# Fitting an antibody Fv to a DUF3853 family protein

A lysine on a short loop between two strands marked the centre of this site on the target, a DUF3853 family protein from Flavobacteriales. Every structure and outcome described here came from a model's prediction, not from an experiment.

Target sequence: MKKIDPQTPIWKLTVEEFLEIAKSLGLESRYEYGLKGLAKVLGCSVSKASEIKSTGILDEAIIQKGKIIIIDKQKVLELLAGK

Starting Fv: VH: QVQLQQSGAELVKPGASVKLSCKASGYTFTTDSMYWVKQRPGQGLEWIGEIDPKSGGTNFNEKFKSKATLTVDKSSSTAYMQLSSLTSEDSAVYYCTRMTERDYWGQGTLVTVSA VL: DIQMTQSPASLSVSVGETVTITCRASENVHELLAWYQQKQGKSPQLLVYAADILADGVPSRFSGSGSGTQYSLKINSLQSEDFGSYYCQHFSEYSITFGGGTKLEIK

A model of the two together, with the target as the first chain:
């Protein structure tokens, strides 16, 4: 396990470093990544997940910068329940 | 329909500056960063930088940090790129683009730097 | 500081052939790689998102694959409209790097 300087801002982490920190904090079960991660959360094909995302219904559960997509699983469940 | 409409071709002299525009329509301008890409004639694509239209925050390719300045005008849904101290190396087509998993590109603006 | 090495730089092929274009990253990019097509005089268009997800409207004869540092775009049964230039792209939340490009020409 690579030791990360505790003063490193989160946005300076590589994807690998972020994943290692999330795993060590037990946060890996809360987030999914990309369209494949969204499909996993929704229990559907990647194509269907992309279609659902494009409607905007899940926007509050999605953190996106360009092509980088992070899904908050708890928020997805809340949004679907609150309809 | 998402559209990115770029300003017209520019013919400019070395040492001058030029300001290119990119007007967005068909989506909420503040939801996605705007990216700028350079392509010299017959050459590949180079990322210049990006701007978050909500915050005005930017990231740059180090090569372009002193060359390009990125701004937005939220009220007109328009992104701008100013290129300074122009040389012949800056002669290129410049694209604005909304890069997501469903990206859209402007038509490009040709900048020609000629004495 | 990720470098993307794309090969071949150009390729001369006939309609109906199968083409493979490769992109090598200087370090593991964790499938954060896209493929673009650019036809002469036109803006680039997204073909593949995140290594292997076909973009909307892209014909199934295109496919992306790879992991780690090695990625490929495959075009089966090449059509006349597929000629043009192809670029790989690494993306992150704070930077983008394009490969040098592959020009696909009619033999």

Binder residues are marked VH or VL and numbered sequentially along each chain. The central lysine, target Lys67, lay against VL Ala34, Leu46, Tyr49 and Phe91, with hydrogen bonds to VL Tyr36, VL Tyr49 and the backbone of VH Thr100. Around it, VH Glu50, VH Glu101 and VL Asp52 formed salt bridges with target Lys65, Lys53 and Lys36, respectively.

Each step mutated the best design so far, called the reference, and was compared with it.

## The central lysine and its flanks

In step 1, with VH Arg102Asn and VL Gln89Trp in place, predicted binding was far worse than for the reference. VH Arg102 had hydrogen-bonded to target Ser50 and rested on Ser54, while VL Gln89 had grazed target Lys67. The variant could not be placed reliably, and neither mutation could be blamed alone.

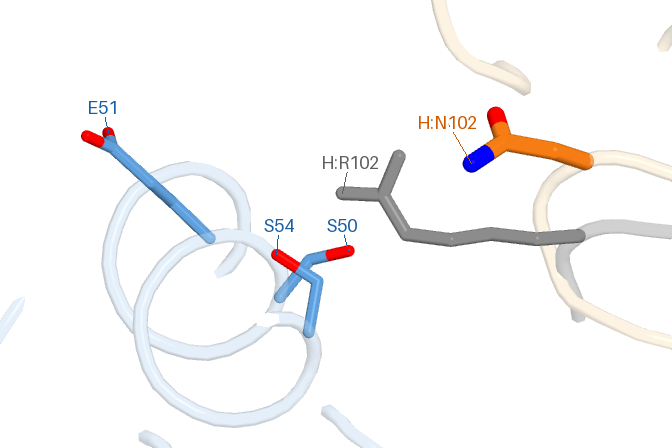
VH Arg102Asn is overlaid on the earlier pose near target Ser50, Glu51 and Ser54, with the old side chain gray, the new one orange and the target's residues blue. The close-ups each come from a single predicted structure, whose polar contacts are dashed; only those that persist from model to model count as bonds in the text.

With VH Ser33Asn and VL Asp52Ala in step 2, the computed affinity fell steeply. VH Ser33 had only brushed target Lys65, whereas VL Asp52 had paired with target Lys36. Alanine cannot keep that salt bridge, a plausible cost, but two mutations and no trustworthy complex left the cause open.

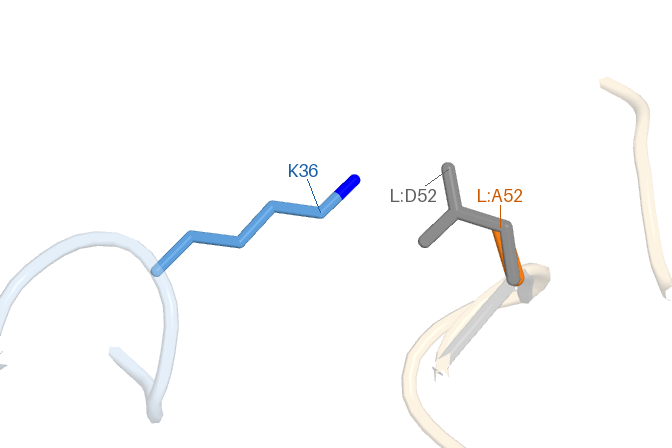
VL Asp52Ala is overlaid on the earlier pose beside target Lys36.

The VH Asp103Tyr variant of step 3 lost much of its predicted affinity. The aspartate had made only marginal contact with target Lys67, yet its replacement left no dependable binding mode. A small acid near a lysine probably offered an attraction that a bulky, neutral ring could not.

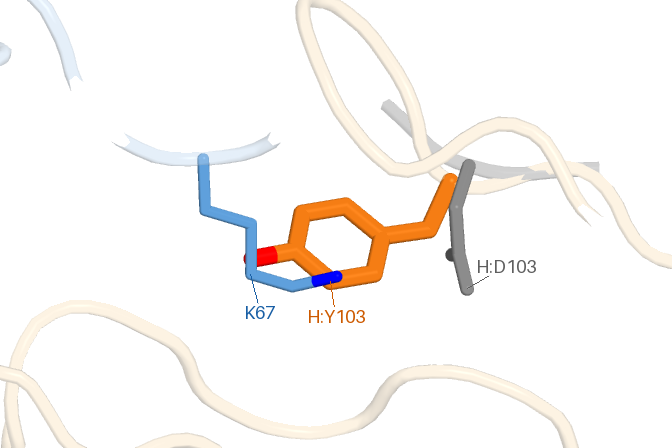
VH Asp103Tyr is overlaid on the earlier pose beside target Lys67.

Once VH Glu101Met and VL Asp52Glu were introduced in step 4, the Fv was modelled as a far weaker binder. Besides its salt bridge to target Lys53, VH Glu101 had touched target Leu35 and hydrogen-bonded to Gln64. Methionine removed that carboxylate, while VL Glu52 kept its charge on a longer side chain. The new arrangement was uncertain, and either change could have contributed.

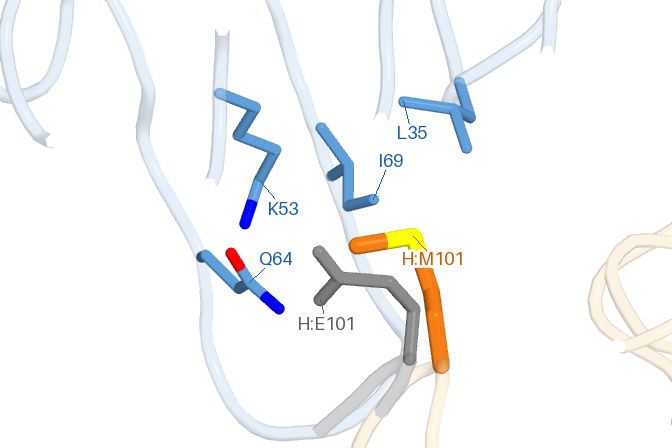
VH Glu101Met is shown with target Leu35, Lys53, Gln64 and Ile69.

In step 5, the variant carrying VL Ala34Trp and VL Phe91Met was expected to bind less tightly than the reference. Both new side chains touched target Lys67, but VL Met91 traded target Ile68 for Gly66, and VL Leu46 and Tyr49 stopped packing against the lysine. Despite some new contacts elsewhere, the pair seemed to fit this loop less well.

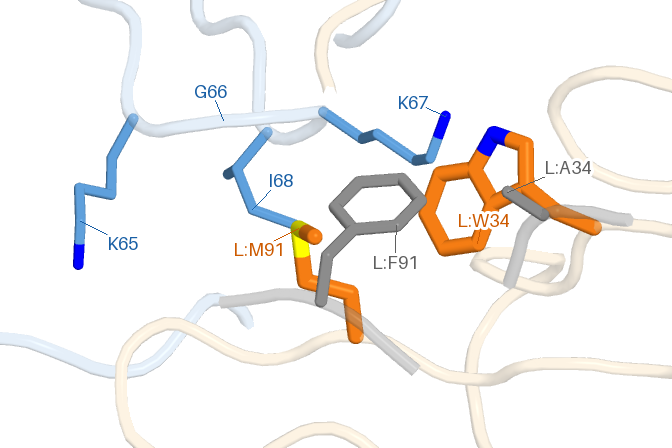
VL Phe91Met and VL Ala34Trp are shown with target Lys65 through Ile68.

With VH Met99Asn in step 6, the modelled Fv engaged the target far less well. The methionine had only skimmed target Gly66 and Lys67, and no convincing complex emerged, so contacts did not explain the drop. Its hydrophobic side chain may have supported the shape of CDR-H3.

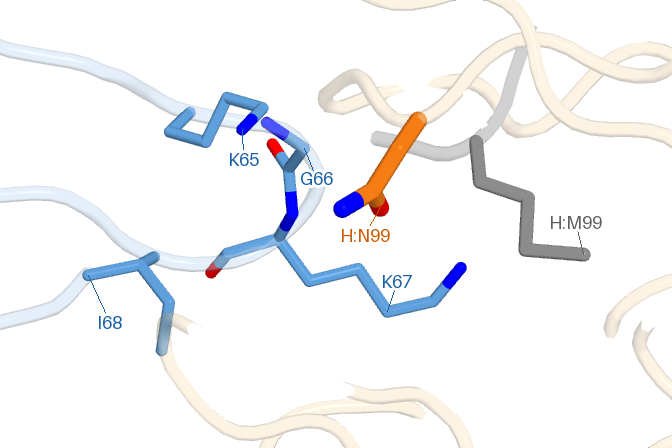
VH Met99Asn is overlaid on the earlier pose near target Lys65 through Ile68.

With VL Gln89Tyr in step 7, predicted affinity dropped sharply. Tyrosine pressed against target Lys67 more fully than glutamine had, but VL Leu46 lost that lysine, VL Leu32 lost target Ile68, and VL Glu93 lost its backbone hydrogen bond to target Lys65. The larger ring probably crowded the loop, gaining one contact at the expense of others.

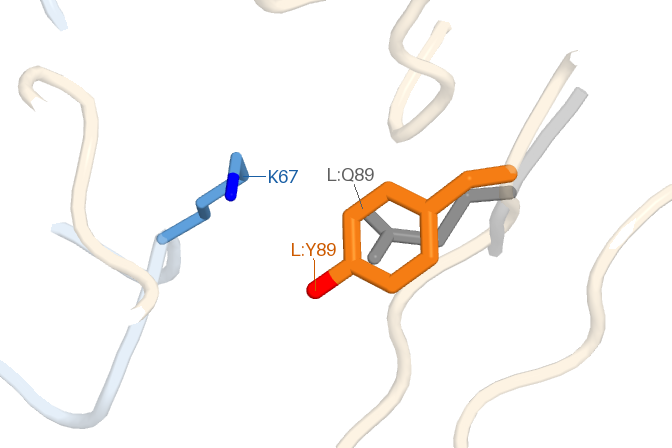
VL Gln89Tyr is shown beside target Lys67.

## Around target Lys65 and Ile68

The step 8 variant, with VH Asp32Tyr and VL Glu93Ser, gained predicted affinity and became the reference. VL Glu93 had met target Lys65 through packing and a backbone hydrogen bond. Serine kept the packing and also reached target Val15, touching it and hydrogen-bonding to its backbone. VH Ser33 gained a hydrogen bond to target Lys65 as well. VH position 32 had no stable target contact before or after, so the serine offered the more visible explanation, though neither mutation was tested alone.

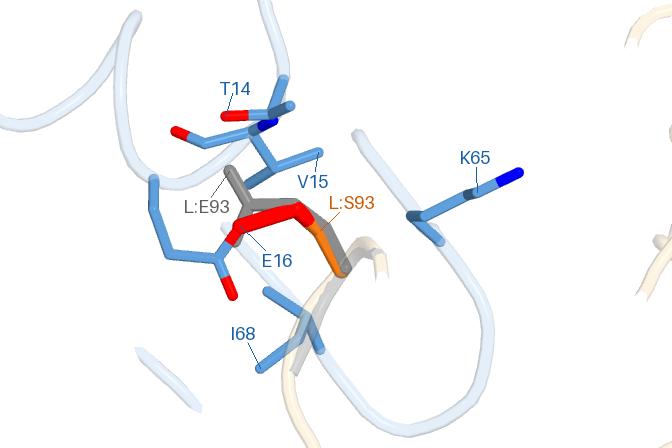
VL Glu93Ser is shown near target Val15, Glu16 and Lys65, with the earlier binder overlaid on the variant's pose.

Once VH Glu50Lys and VL Phe91Trp were added in step 9, the Fv became a much weaker predicted binder. The first put a positive charge where an acid had paired with target Lys65, and the second enlarged the ring lying against target Lys67 and Ile68. Repulsion and crowding were both plausible, but there was no reliable structure to distinguish them.

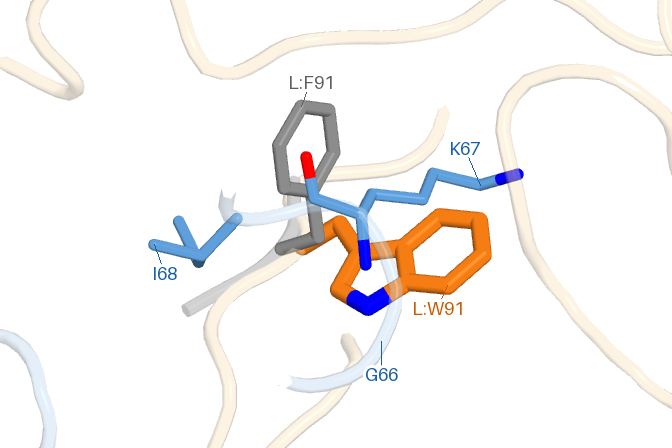
VL Phe91Trp is overlaid on the earlier pose near target Gly66, Lys67 and Ile68.

In step 10, the VL Phe91Tyr variant was computed to bind less tightly than the reference. The ring still met target Lys67 and Ile68, but VL Tyr49 lost its hydrogen bond to the Lys67 backbone, and VL Ser93 no longer rested on target Lys65. Even one added hydroxyl apparently disturbed the fit more than contacts gained elsewhere could repay.

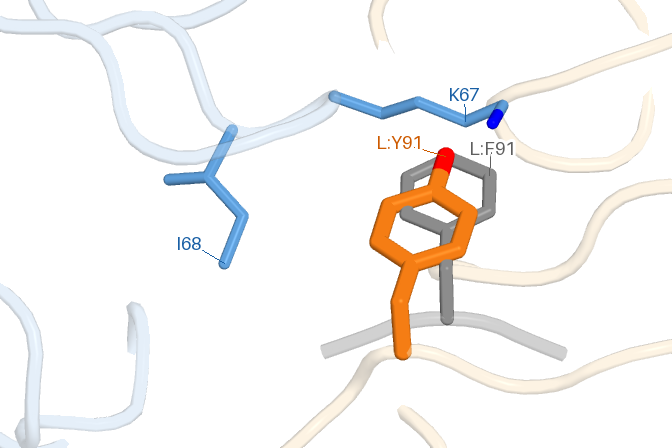
VL Phe91Tyr is shown with target Lys67 and Ile68.

## The VH loops

With VH Gly57Glu in step 11, the target was predicted to be engaged about as well as by the reference, and the mutation was not kept. Neither residue made lasting contact with the target. An extra acid seemed to offer little without a partner, even at a lysine-rich site.

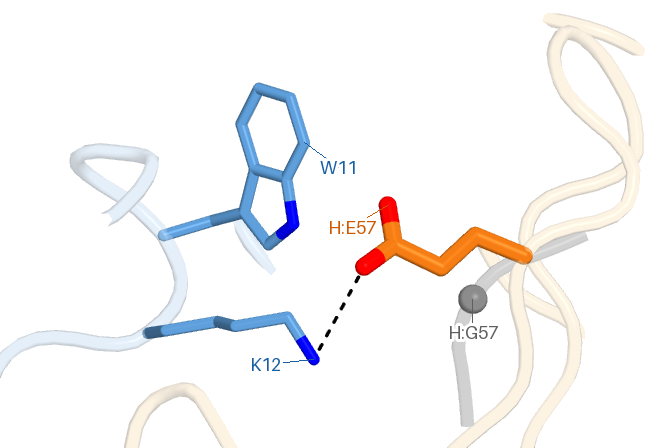
VH Gly57Glu is shown with target Trp11 and Lys12.

With VH Arg102Asp in step 12, computed affinity stayed roughly level, and the reference was unchanged. The arginine's contacts with target Ser50 and Ser54 disappeared and the binder shifted. Among other changes, VH Thr100 lost its hydrogen bond to target Lys67, while VH Tyr35 gained one to the backbone of target Gly66 and VH Tyr32 reached target Gln64. The gains may have offset the losses.

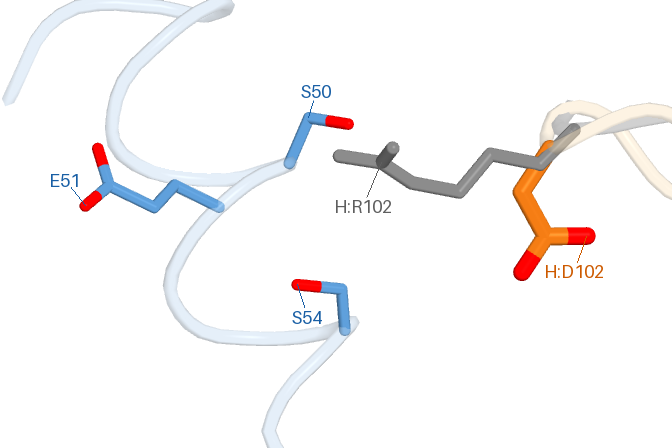
VH Arg102Asp is shown with target Ser50, Glu51 and Ser54.

The VH Thr100Ile variant of step 13 suffered a large loss of predicted affinity. Threonine had nestled against target Gln64 and Gly66 while its backbone bonded to target Lys67. The larger, nonpolar isoleucine may have prevented that close approach, though the variant's position was too uncertain to tell.

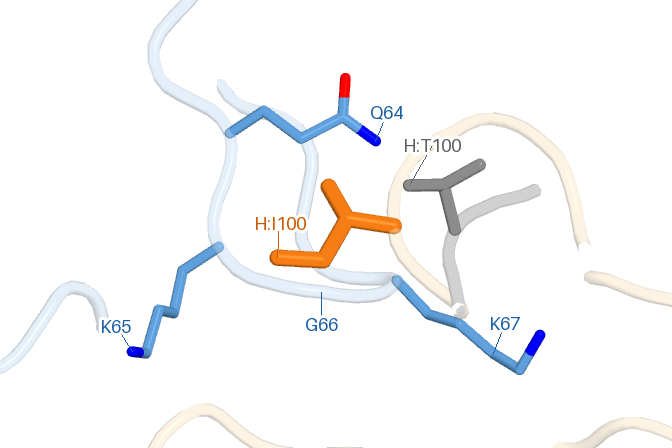
VH Thr100Ile is overlaid on the earlier pose near target Gln64 through Lys67.

## The rim of the site

Once VL Leu32Asn was introduced in step 14, the Fv became a tighter predicted binder and the new reference. Leucine had leaned on target Ile68, whereas asparagine only brushed Ile68 and Val15. However, VL His30 gained a hydrogen bond to target Glu16, and VL Ser93 gained one to the backbone of target Leu13. The benefit therefore seemed indirect, arising from how neighbouring residues settled.

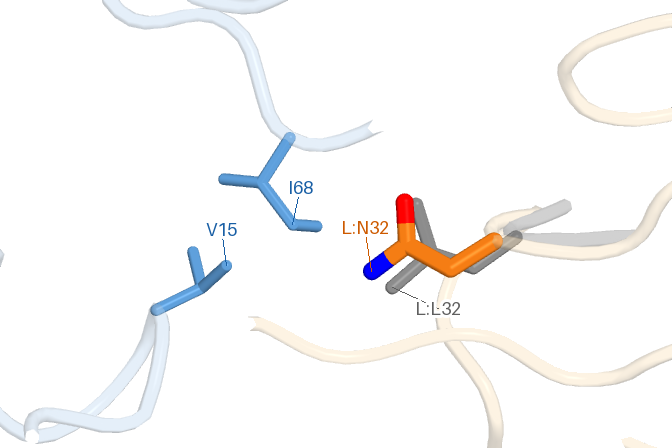
VL Leu32Asn is shown with target Val15 and Ile68.

In step 15, the variant with VH Glu50Gly and VH Arg102Asn was predicted to bind less tightly than the reference. Glycine removed the salt bridge to target Lys65, and asparagine reduced the hydrogen bond with target Ser50 to a faint touch. Because VH position 102 had tolerated aspartate, the lost salt bridge was the likelier cause, although it was not isolated.

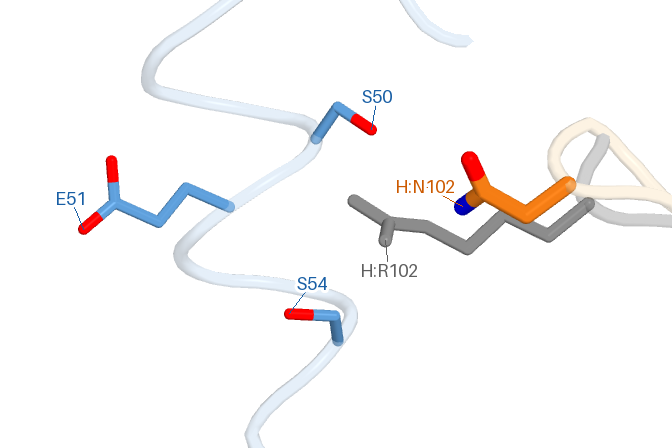
VH Arg102Asn is shown with target Ser50, Glu51 and Ser54.

## The whole interface

The best design carried VH Asp32Tyr, VL Leu32Asn and VL Glu93Ser. It was predicted to bind better than the starting Fv, with moderate confidence in its interface.

Final Fv: VH: QVQLQQSGAELVKPGASVKLSCKASGYTFTTYSMYWVKQRPGQGLEWIGEIDPKSGGTNFNEKFKSKATLTVDKSSSTAYMQLSSLTSEDSAVYYCTRMTERDYWGQGTLVTVSA VL: DIQMTQSPASLSVSVGETVTITCRASENVHENLAWYQQKQGKSPQLLVYAADILADGVPSRFSGSGSGTQYSLKINSLQSEDFGSYYCQHFSSYSITFGGGTKLEIK

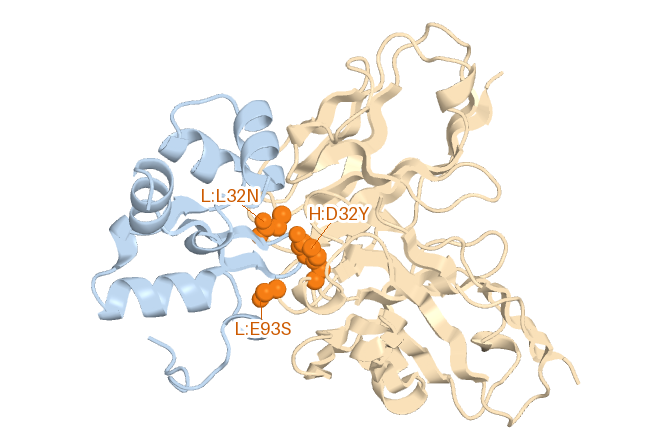
The final complex is shown with the target pale blue, the binder pale orange and the side chains that differ from the start as orange spheres.

The predictions favored preserving the pocket around target Lys67: tyrosines at VL 36 and 49, phenylalanine at VL 91, and VH Met99, Thr100 and Asp103, the last of which formed a salt bridge with the lysine in the final model. They also favored designs that kept acids at VH 50, VH 101 and VL 52, facing target Lys65, Lys53 and Lys36, although these were only mutated alongside other positions. VL Ile53 supplied hydrophobic contact with target Leu35 and Val46.

The predictions disfavored a bulky ring at VL 89 or VH 103, a larger ring at VL 91, asparagine at VH 99 and isoleucine at VH 100. Predicted gains came at the rim, in designs with small polar side chains at VL 32 and 93, where the light chain could hydrogen-bond to the target stretch from Leu13 to Glu16.